# Mutating an antibody Fv against a secretion system sorting domain

The target is a bacterial secretion system C-terminal sorting domain-containing protein.

Target sequence: MYQNYPNPFNPSTTLRYSIPKESVVKLKIYNLLGKEVASLVNNSQPAGVYKYSFDGSNLSSGIYFIYLQAGDFVQTRKMTLLK

Starting Fv, numbered sequentially along each chain: VH: QVQLQQSDAELVKPGASVKISCKASGYTSTFSEIHWVKQKPEQGLEWIGYIDIKDGSIKYNEKFKGKATLTADKSSSTAYMQLNSLTSEDSAVYFCKMALPHYWGQGTTLTVSS VL: DIVMTQSQKFMSTSLGNRVSVTCKASQNVDDQVAWFQQKPGQSPKTLIYSASDRQSGVPDRFTGSGSGTDFTLTINNVQSEDLAEYFCQQQLLRPYTFGGGTKLEIK

Predicted structure:
Amino acid sequence: MYQNYPNPFNPSTTLRYSIPKESVVKLKIYNLLGKEVASLVNNSQPAGVYKYSFDGSNLSSGIYFIYLQAGDFVQTRKMTLLK
Amino acid sequence: QVQLQQSDAELVKPGASVKISCKASGYTSTFSEIHWVKQKPEQGLEWIGYIDIKDGSIKYNEKFKGKATLTADKSSSTAYMQLNSLTSEDSAVYFCKMALPHYWGQGTTLTVSS
Amino acid sequence: DIVMTQSQKFMSTSLGNRVSVTCKASQNVDDQVAWFQQKPGQSPKTLIYSASDRQSGVPDRFTGSGSGTDFTLTINNVQSEDLAEYFCQQQLLRPYTFGGGTKLEIK
Repeated sequence: MYQNYPNPFNPSTTLRYSIPKESVVKLKIYNLLGKEVASLVNNSQPAGVYKYSFDGSNLSSGIYFIYLQAGDFVQTRKMTLLK
Repeated sequence: QVQLQQSDAELVKPGASVKISCKASGYTSTFSEIHWVKQKPEQGLEWIGYIDIKDGSIKYNEKFKGKATLTADKSSSTAYMQLNSLTSEDSAVYFCKMALPHYWGQGTTLTVSS
Repeated sequence: DIVMTQSQKFMSTSLGNRVSVTCKASQNVDDQVAWFQQKPGQSPKTLIYSASDRQSGVPDRFTGSGSGTDFTLTINNVQSEDLAEYFCQQQLLRPYTFGGGTKLEIK
């Protein structure tokens, strides 16, 4: 998973990742307190490169976590919403 | 703030089973994966697996398949780990934890004795 | 499984010193490494996640660094309450795996 761009973002950013083989994928966004604020993917995806726009218009400025699970692989990245 | 409260210590005989609970309290919304970790004195920490309370997905460390069974009760925000066919090698402290935010339960000591 | 190796099992230091605890992964884990502190008789506490991000409430004298295979937890200005065992864990590929631990003693 790549760092989101732009970061910091206002109000939108692009999330990008690649999957080398078909996997069950979870792509979720959490706030600093661990509350899920978005679930962008929760299904099987074939091998490929994926991009998603994330809109933070209804969220407060602050730190958010991008959680990506693809099969047995997990990545967490921090992103900053700065309105 | 979220707290993870585990069930009390257990003293059991070999061959028995035990079920350890881990209840999330004080939460309004949380990261839904509950992970389990075994700690033996002087032998370090081992990841047992996780259960997602919301969608029911489970993953085991292969070393613990057949030994551990993970379940959850969504309505009570409680995860359970059952350990079967207990031997002295299962005597340990067992922790539940969340990864986001990072919270650990207080631990449950299991003693398996003849 | 990814093996996490903490080559020093014991370290001894004096108050106010700087110590570094090292952890080596058997393969690339990117920045997906956490550090835990465990005091005698207590549950572990998370100090660092994602190699360098400090958990809320952790003093800034604890810092994490590294990526790929080599990771370091640095404790500046060591305090008496830092008497503990320190563990690394890779969180990139399940099953998650822990280092063997490093016990810090304070003279």

All structures here are computed, and every statement about binding is a prediction drawn from a modeled interface, not a measurement.

## Step 1: VH 55 and VL 92

Mutating VH aspartate 55 to tryptophan and VL leucine 92 to tyrosine is predicted to weaken binding sharply relative to the starting design, our initial reference. There, VH Asp55 in CDR-H2 forms a salt bridge with the target's Lys26. VL Leu92 in CDR-L3 packs against target Phe73 and Gln75 and makes a backbone hydrogen bond with Val74.

The variant has no reliable docked position. Trading a charge partner for a bulky neutral ring is a plausible cause, but this step cannot separate the mutations.

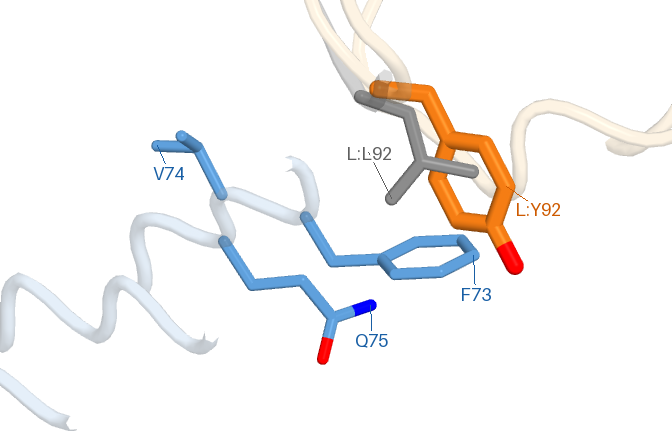
VL leucine 92 to tyrosine, overlaid on the reference pose near target Phe73, Val74 and Gln75, with the old side chain gray, the new one orange and target residues blue. The close-ups each come from a single predicted structure, whose polar contacts are dashed; the text follows the consensus of the predictions, so the two can differ.

## Step 2: VH 29 and VL 32

VH serine 29 to glutamine, paired with VL glutamine 32 to tyrosine, is expected to hurt badly. Both sit in first CDR loops. VH Ser29 has no consistent contact in the reference, whereas VL Gln32 rests on target Gln75 and hydrogen-bonds to the Thr76 backbone. A rigid ring might not reproduce that amide's fit, though the variant's placement is too uncertain to tell.

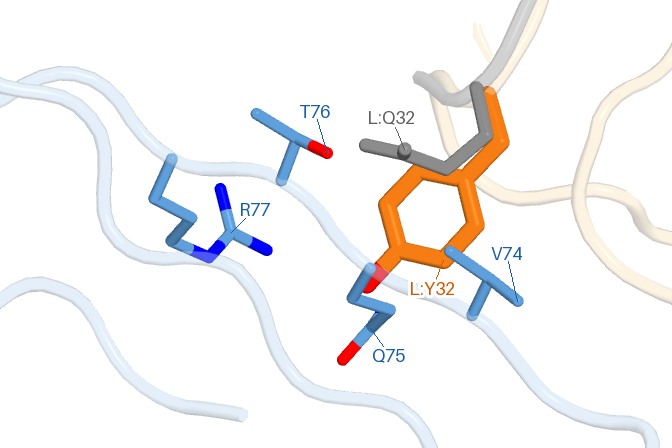
VL glutamine 32 to tyrosine, overlaid on the reference pose along target Val74 through Arg77.

## Step 3: VH 100

On its own, VH leucine 100 to alanine is predicted to destabilize the complex severely. This CDR-H3 leucine lies against the target's Tyr30 and Phe65, and with alanine the model finds no convincing arrangement. A methyl group probably cannot cover the aromatic surface that leucine buries.

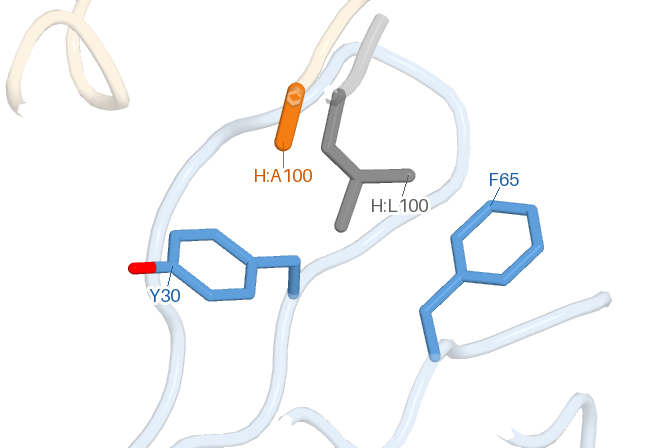
VH leucine 100 to alanine, superimposed on the reference pose beside target Tyr30 and Phe65.

## Step 4: VL 49 and 93

Changing VL tyrosine 49 to aspartate and VL leucine 93 to phenylalanine is predicted to impair binding greatly. VL Tyr49, a framework residue, packs against target Phe65, while VL Leu93 in CDR-L3 meets target Asp72 and Phe73. The variant does not dock convincingly. A carboxylate is a poor replacement for aromatic packing, but the larger ring at 93 could also be responsible.

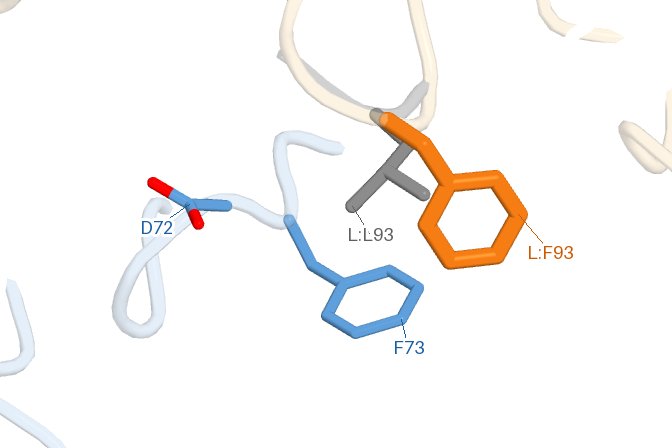
VL leucine 93 to phenylalanine, overlaid on the reference pose near target Asp72 and Phe73.

## Step 5: VL 49 and 94

With VL tyrosine 49 to asparagine and VL arginine 94 to glutamate, the prediction is for greatly diminished binding. In the reference, VL Arg94 of CDR-L3 hydrogen-bonds to target Tyr67 and Gln69, pairs backbones with Asp72 and leans on Val74.

No dependable pose emerges for the variant. Glutamate would put a negative charge near target Asp72, and asparagine removes the ring facing Phe65, so either could be costly.

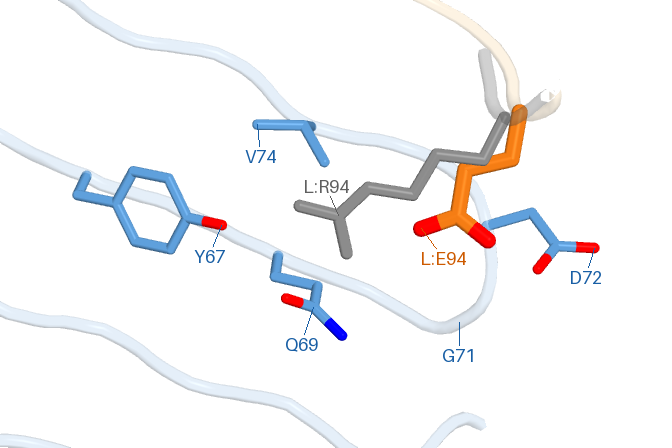
VL arginine 94 to glutamate, placed on the reference pose among target Tyr67, Gln69, Gly71, Asp72 and Val74.

## Step 6: VL 94 and 96

VL arginine 94 to valine, together with VL tyrosine 96 to leucine, is expected to hurt. Valine cannot offer arginine's side-chain hydrogen bonds, while VL Tyr96, further along CDR-L3, only grazes target Val74 in the reference. That makes position 94 the likelier cause, although the new pose is too doubtful to confirm it.

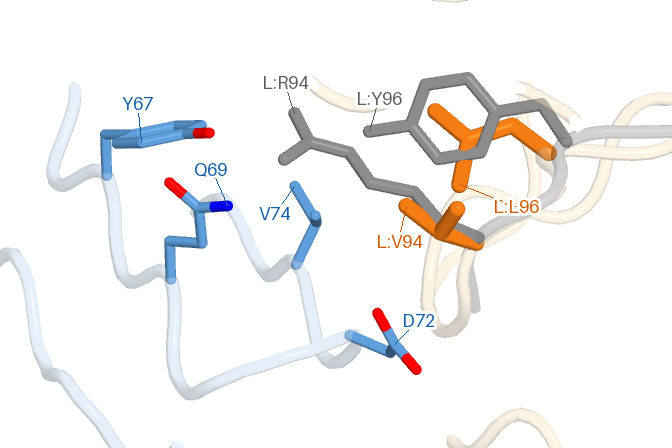
VL arginine 94 to valine and tyrosine 96 to leucine, with target Tyr67, Gln69, Asp72 and Val74.

## Step 7: VH 50, VH 100 and VL 49

Combining VH tyrosine 50 to phenylalanine, VH leucine 100 to aspartate and VL tyrosine 49 to histidine is predicted to destabilize the complex heavily. VH Tyr50 in CDR-H2 merely brushes target Gln69, but the other positions both cover target Phe65. The model cannot place this variant reliably. As in step 3, lost hydrophobic packing may be to blame, though no mutation is isolated.

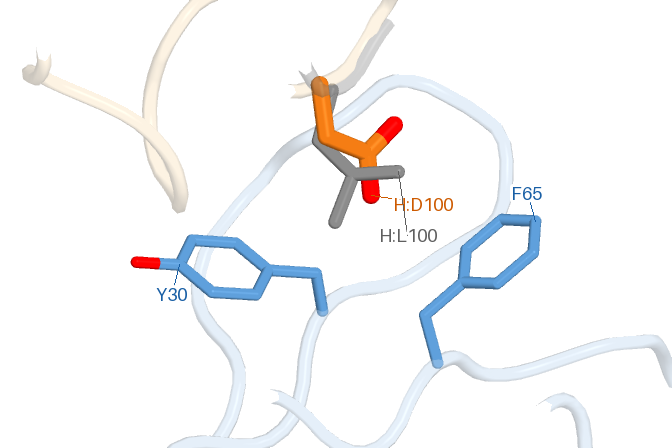
VH leucine 100 to aspartate, overlaid on the reference pose facing target Tyr30 and Phe65.

## Step 8: VH 33

VH glutamate 33 to glutamine is predicted to weaken binding by a wide margin. This CDR-H1 glutamate packs against and hydrogen-bonds to target Tyr67, and the glutamine variant has no trustworthy pose. Since the side chains are nearly the same shape, the charge probably matters: a carboxylate accepts a hydrogen bond from a tyrosine hydroxyl more strongly than an amide does.

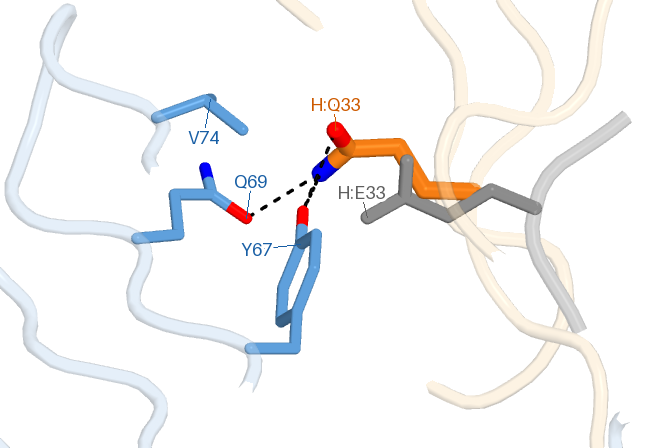
VH glutamate 33 to glutamine, with target Tyr67, Gln69 and Val74.

## Step 9: VH 57

Mutating VH serine 57 to alanine is predicted to leave binding essentially unchanged. The CDR-H2 serine hydrogen-bonds to target Lys26, and alanine makes no lasting contact. The bond seems dispensable, perhaps because VH Asp55 already pairs with that lysine. The reference keeps its serine.

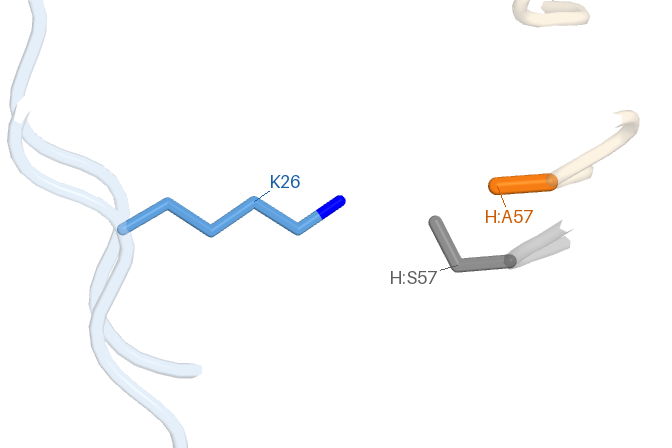
VH serine 57 to alanine, beside target Lys26.

## Step 10: VL 94

A large drop in binding is predicted for VL arginine 94 to threonine, which impairs the model's ability to settle on a pose. Threonine can hydrogen-bond, but is probably too short to reach target Tyr67 and Gln69 as arginine does. Unlike steps 5 and 6, this result belongs to position 94 alone.

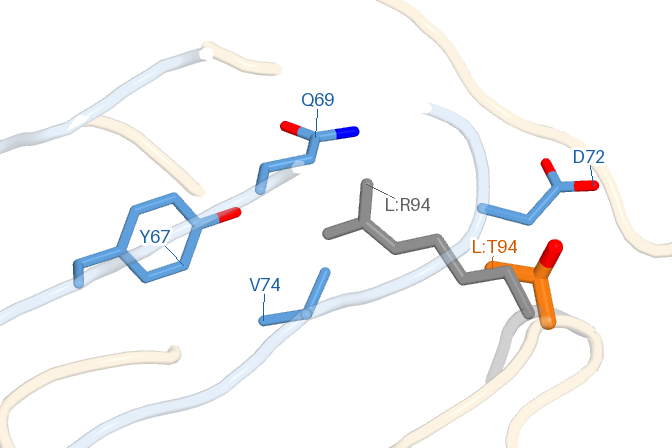
VL arginine 94 to threonine, with target Tyr67, Gln69, Asp72 and Val74.

## Step 11: VH 53, VH 54 and VL 94

VH isoleucine 53 to leucine, VH lysine 54 to glutamate and VL arginine 94 to asparagine are together expected to hurt substantially. In CDR-H2, VH Ile53 has no regular target contact, but VH Lys54 forms a salt bridge with target Glu36. The variant's docking is unresolved. Reversing that charge should cause repulsion, and shortening VL Arg94 may be damaging enough by itself.

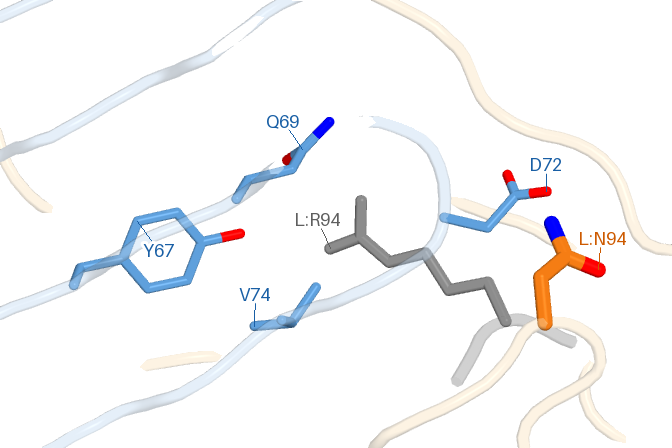
VL arginine 94 to asparagine, superimposed on the reference pose near target Tyr67, Gln69, Asp72 and Val74.

## Step 12: VH 52

VH aspartate 52 to histidine is predicted to diminish binding drastically. This CDR-H2 aspartate makes only glancing contact with target Lys28, which hardly explains why the variant loses a credible pose. Its charge may complement the nearby target lysines, or it may support the loop's shape.

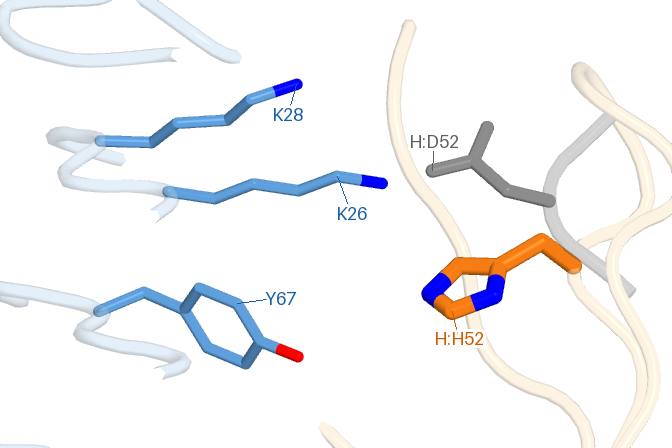
VH aspartate 52 to histidine, with target Lys26, Lys28 and Tyr67.

## Step 13: VL 96

VL tyrosine 96 to valine is predicted to improve binding. Tyrosine only skims target Val74, and valine has no persistent target contact, so the contacts do not explain the gain. Possibly the tyrosine hydroxyl sits poorly here. This variant becomes the reference.

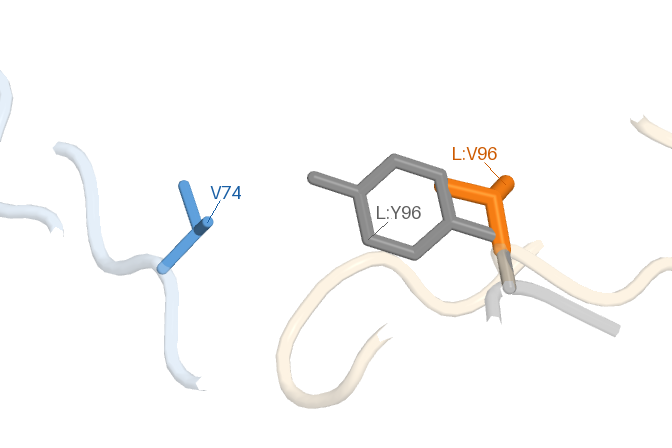
VL tyrosine 96 to valine, near target Val74.

## Step 14: VL 92 and 96

Applied to the new reference, VL leucine 92 to tyrosine and VL valine 96 to phenylalanine are predicted to strengthen binding. VL Tyr92 keeps leucine's packing on target Phe73 and Gln75 and its backbone bond to Val74. VL Phe96 now packs against target Val74, a good nonpolar match. Meanwhile, VL Arg94 shifts its packing from target Val74 to Gln69 and Asp72, and VH Glu33 stops packing on target Tyr67.

Neither mutation can take sole credit, and both carry forward. Tyrosine is evidently tolerated at 92 here, which points toward the VH tryptophan as the problem in step 1.

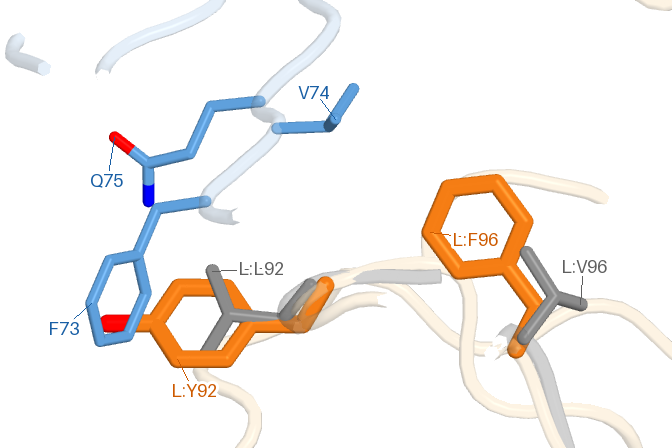
VL leucine 92 to tyrosine and valine 96 to phenylalanine, with target Phe73, Val74 and Gln75.

## Step 15: VH 28, VH 102 and VL 53

VH threonine 28 to aspartate, VH histidine 102 to glycine and VL aspartate 53 to leucine are jointly predicted to boost binding. The VH positions, in CDR-H1 and CDR-H3, make no sustained target contact before or after. In CDR-L2, VL Asp53's salt bridge with target Lys78 gives way to leucine packing, presumably against the lysine's hydrocarbon stem.

VH Glu33 also regains its packing on target Tyr67 and adds a hydrogen bond to Gln69, while VL Arg94 stops packing on that glutamine. The benefit could be direct or come from subtle loop rearrangement. All three mutations join the reference.

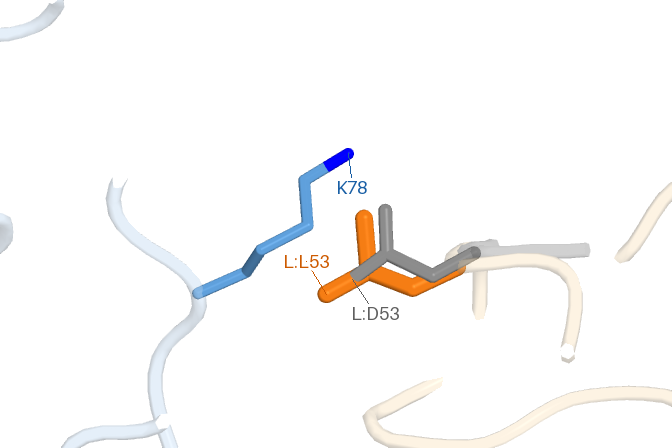
VL aspartate 53 to leucine, beside target Lys78.

## What the predictions favor for this target

The design from step 15 is the best overall, with a confidently modeled interface and far stronger predicted binding than the start. It carries VH Asp28 and Gly102, plus VL Leu53, Tyr92 and Phe96.

Final sequence: VH: QVQLQQSDAELVKPGASVKISCKASGYDSTFSEIHWVKQKPEQGLEWIGYIDIKDGSIKYNEKFKGKATLTADKSSSTAYMQLNSLTSEDSAVYFCKMALPGYWGQGTTLTVSS VL: DIVMTQSQKFMSTSLGNRVSVTCKASQNVDDQVAWFQQKPGQSPKTLIYSASLRQSGVPDRFTGSGSGTDFTLTINNVQSEDLAEYFCQQQYLRPFTFGGGTKLEIK

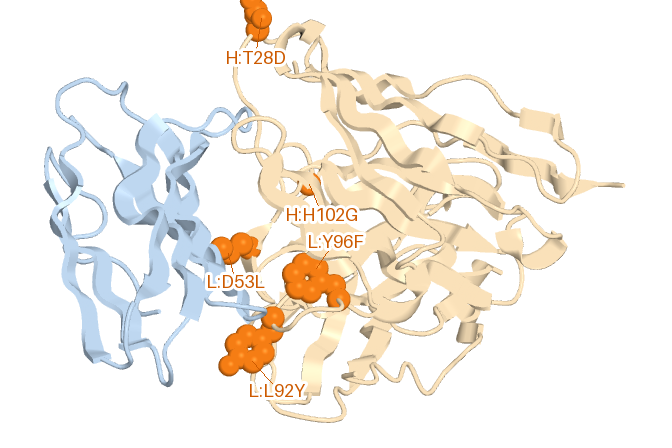
The final complex, with the target pale blue, the Fv pale orange and side chains that differ from the start as orange spheres.

The predictions most clearly favor keeping the residues whose single mutations are costly. VH Leu100 supplies hydrophobic bulk, in the final model against target Phe65, Tyr67 and Thr76. VH Glu33 offers a carboxylate to target Tyr67 and Gln69, and VH Asp52 ends up in a salt bridge with target Lys28. VL Arg94 provides a long hydrogen-bond donor that reaches target Gln69 and the Gly71 backbone.

Evidence from combined mutations is less certain. It favors aromatics at VL 92 and 96 along the target's Phe73 to Gln75 strand, and leucine at VL 53 against target Lys78. It also supports retaining VL Tyr49 on target Phe65, VL Gln32 by the target's Thr76 backbone, and VH Lys54 and Asp55 opposite target Glu36 and Lys26.

Avoid shrinking VH Leu100 or VL Arg94, removing the charge at VH 33 or 52, or placing small polar groups over target Phe65. Not every polar contact needs preserving, though: the model gives up the VH Ser57 hydrogen bond at no evident cost, and its favored design does without the VL Asp53 salt bridge.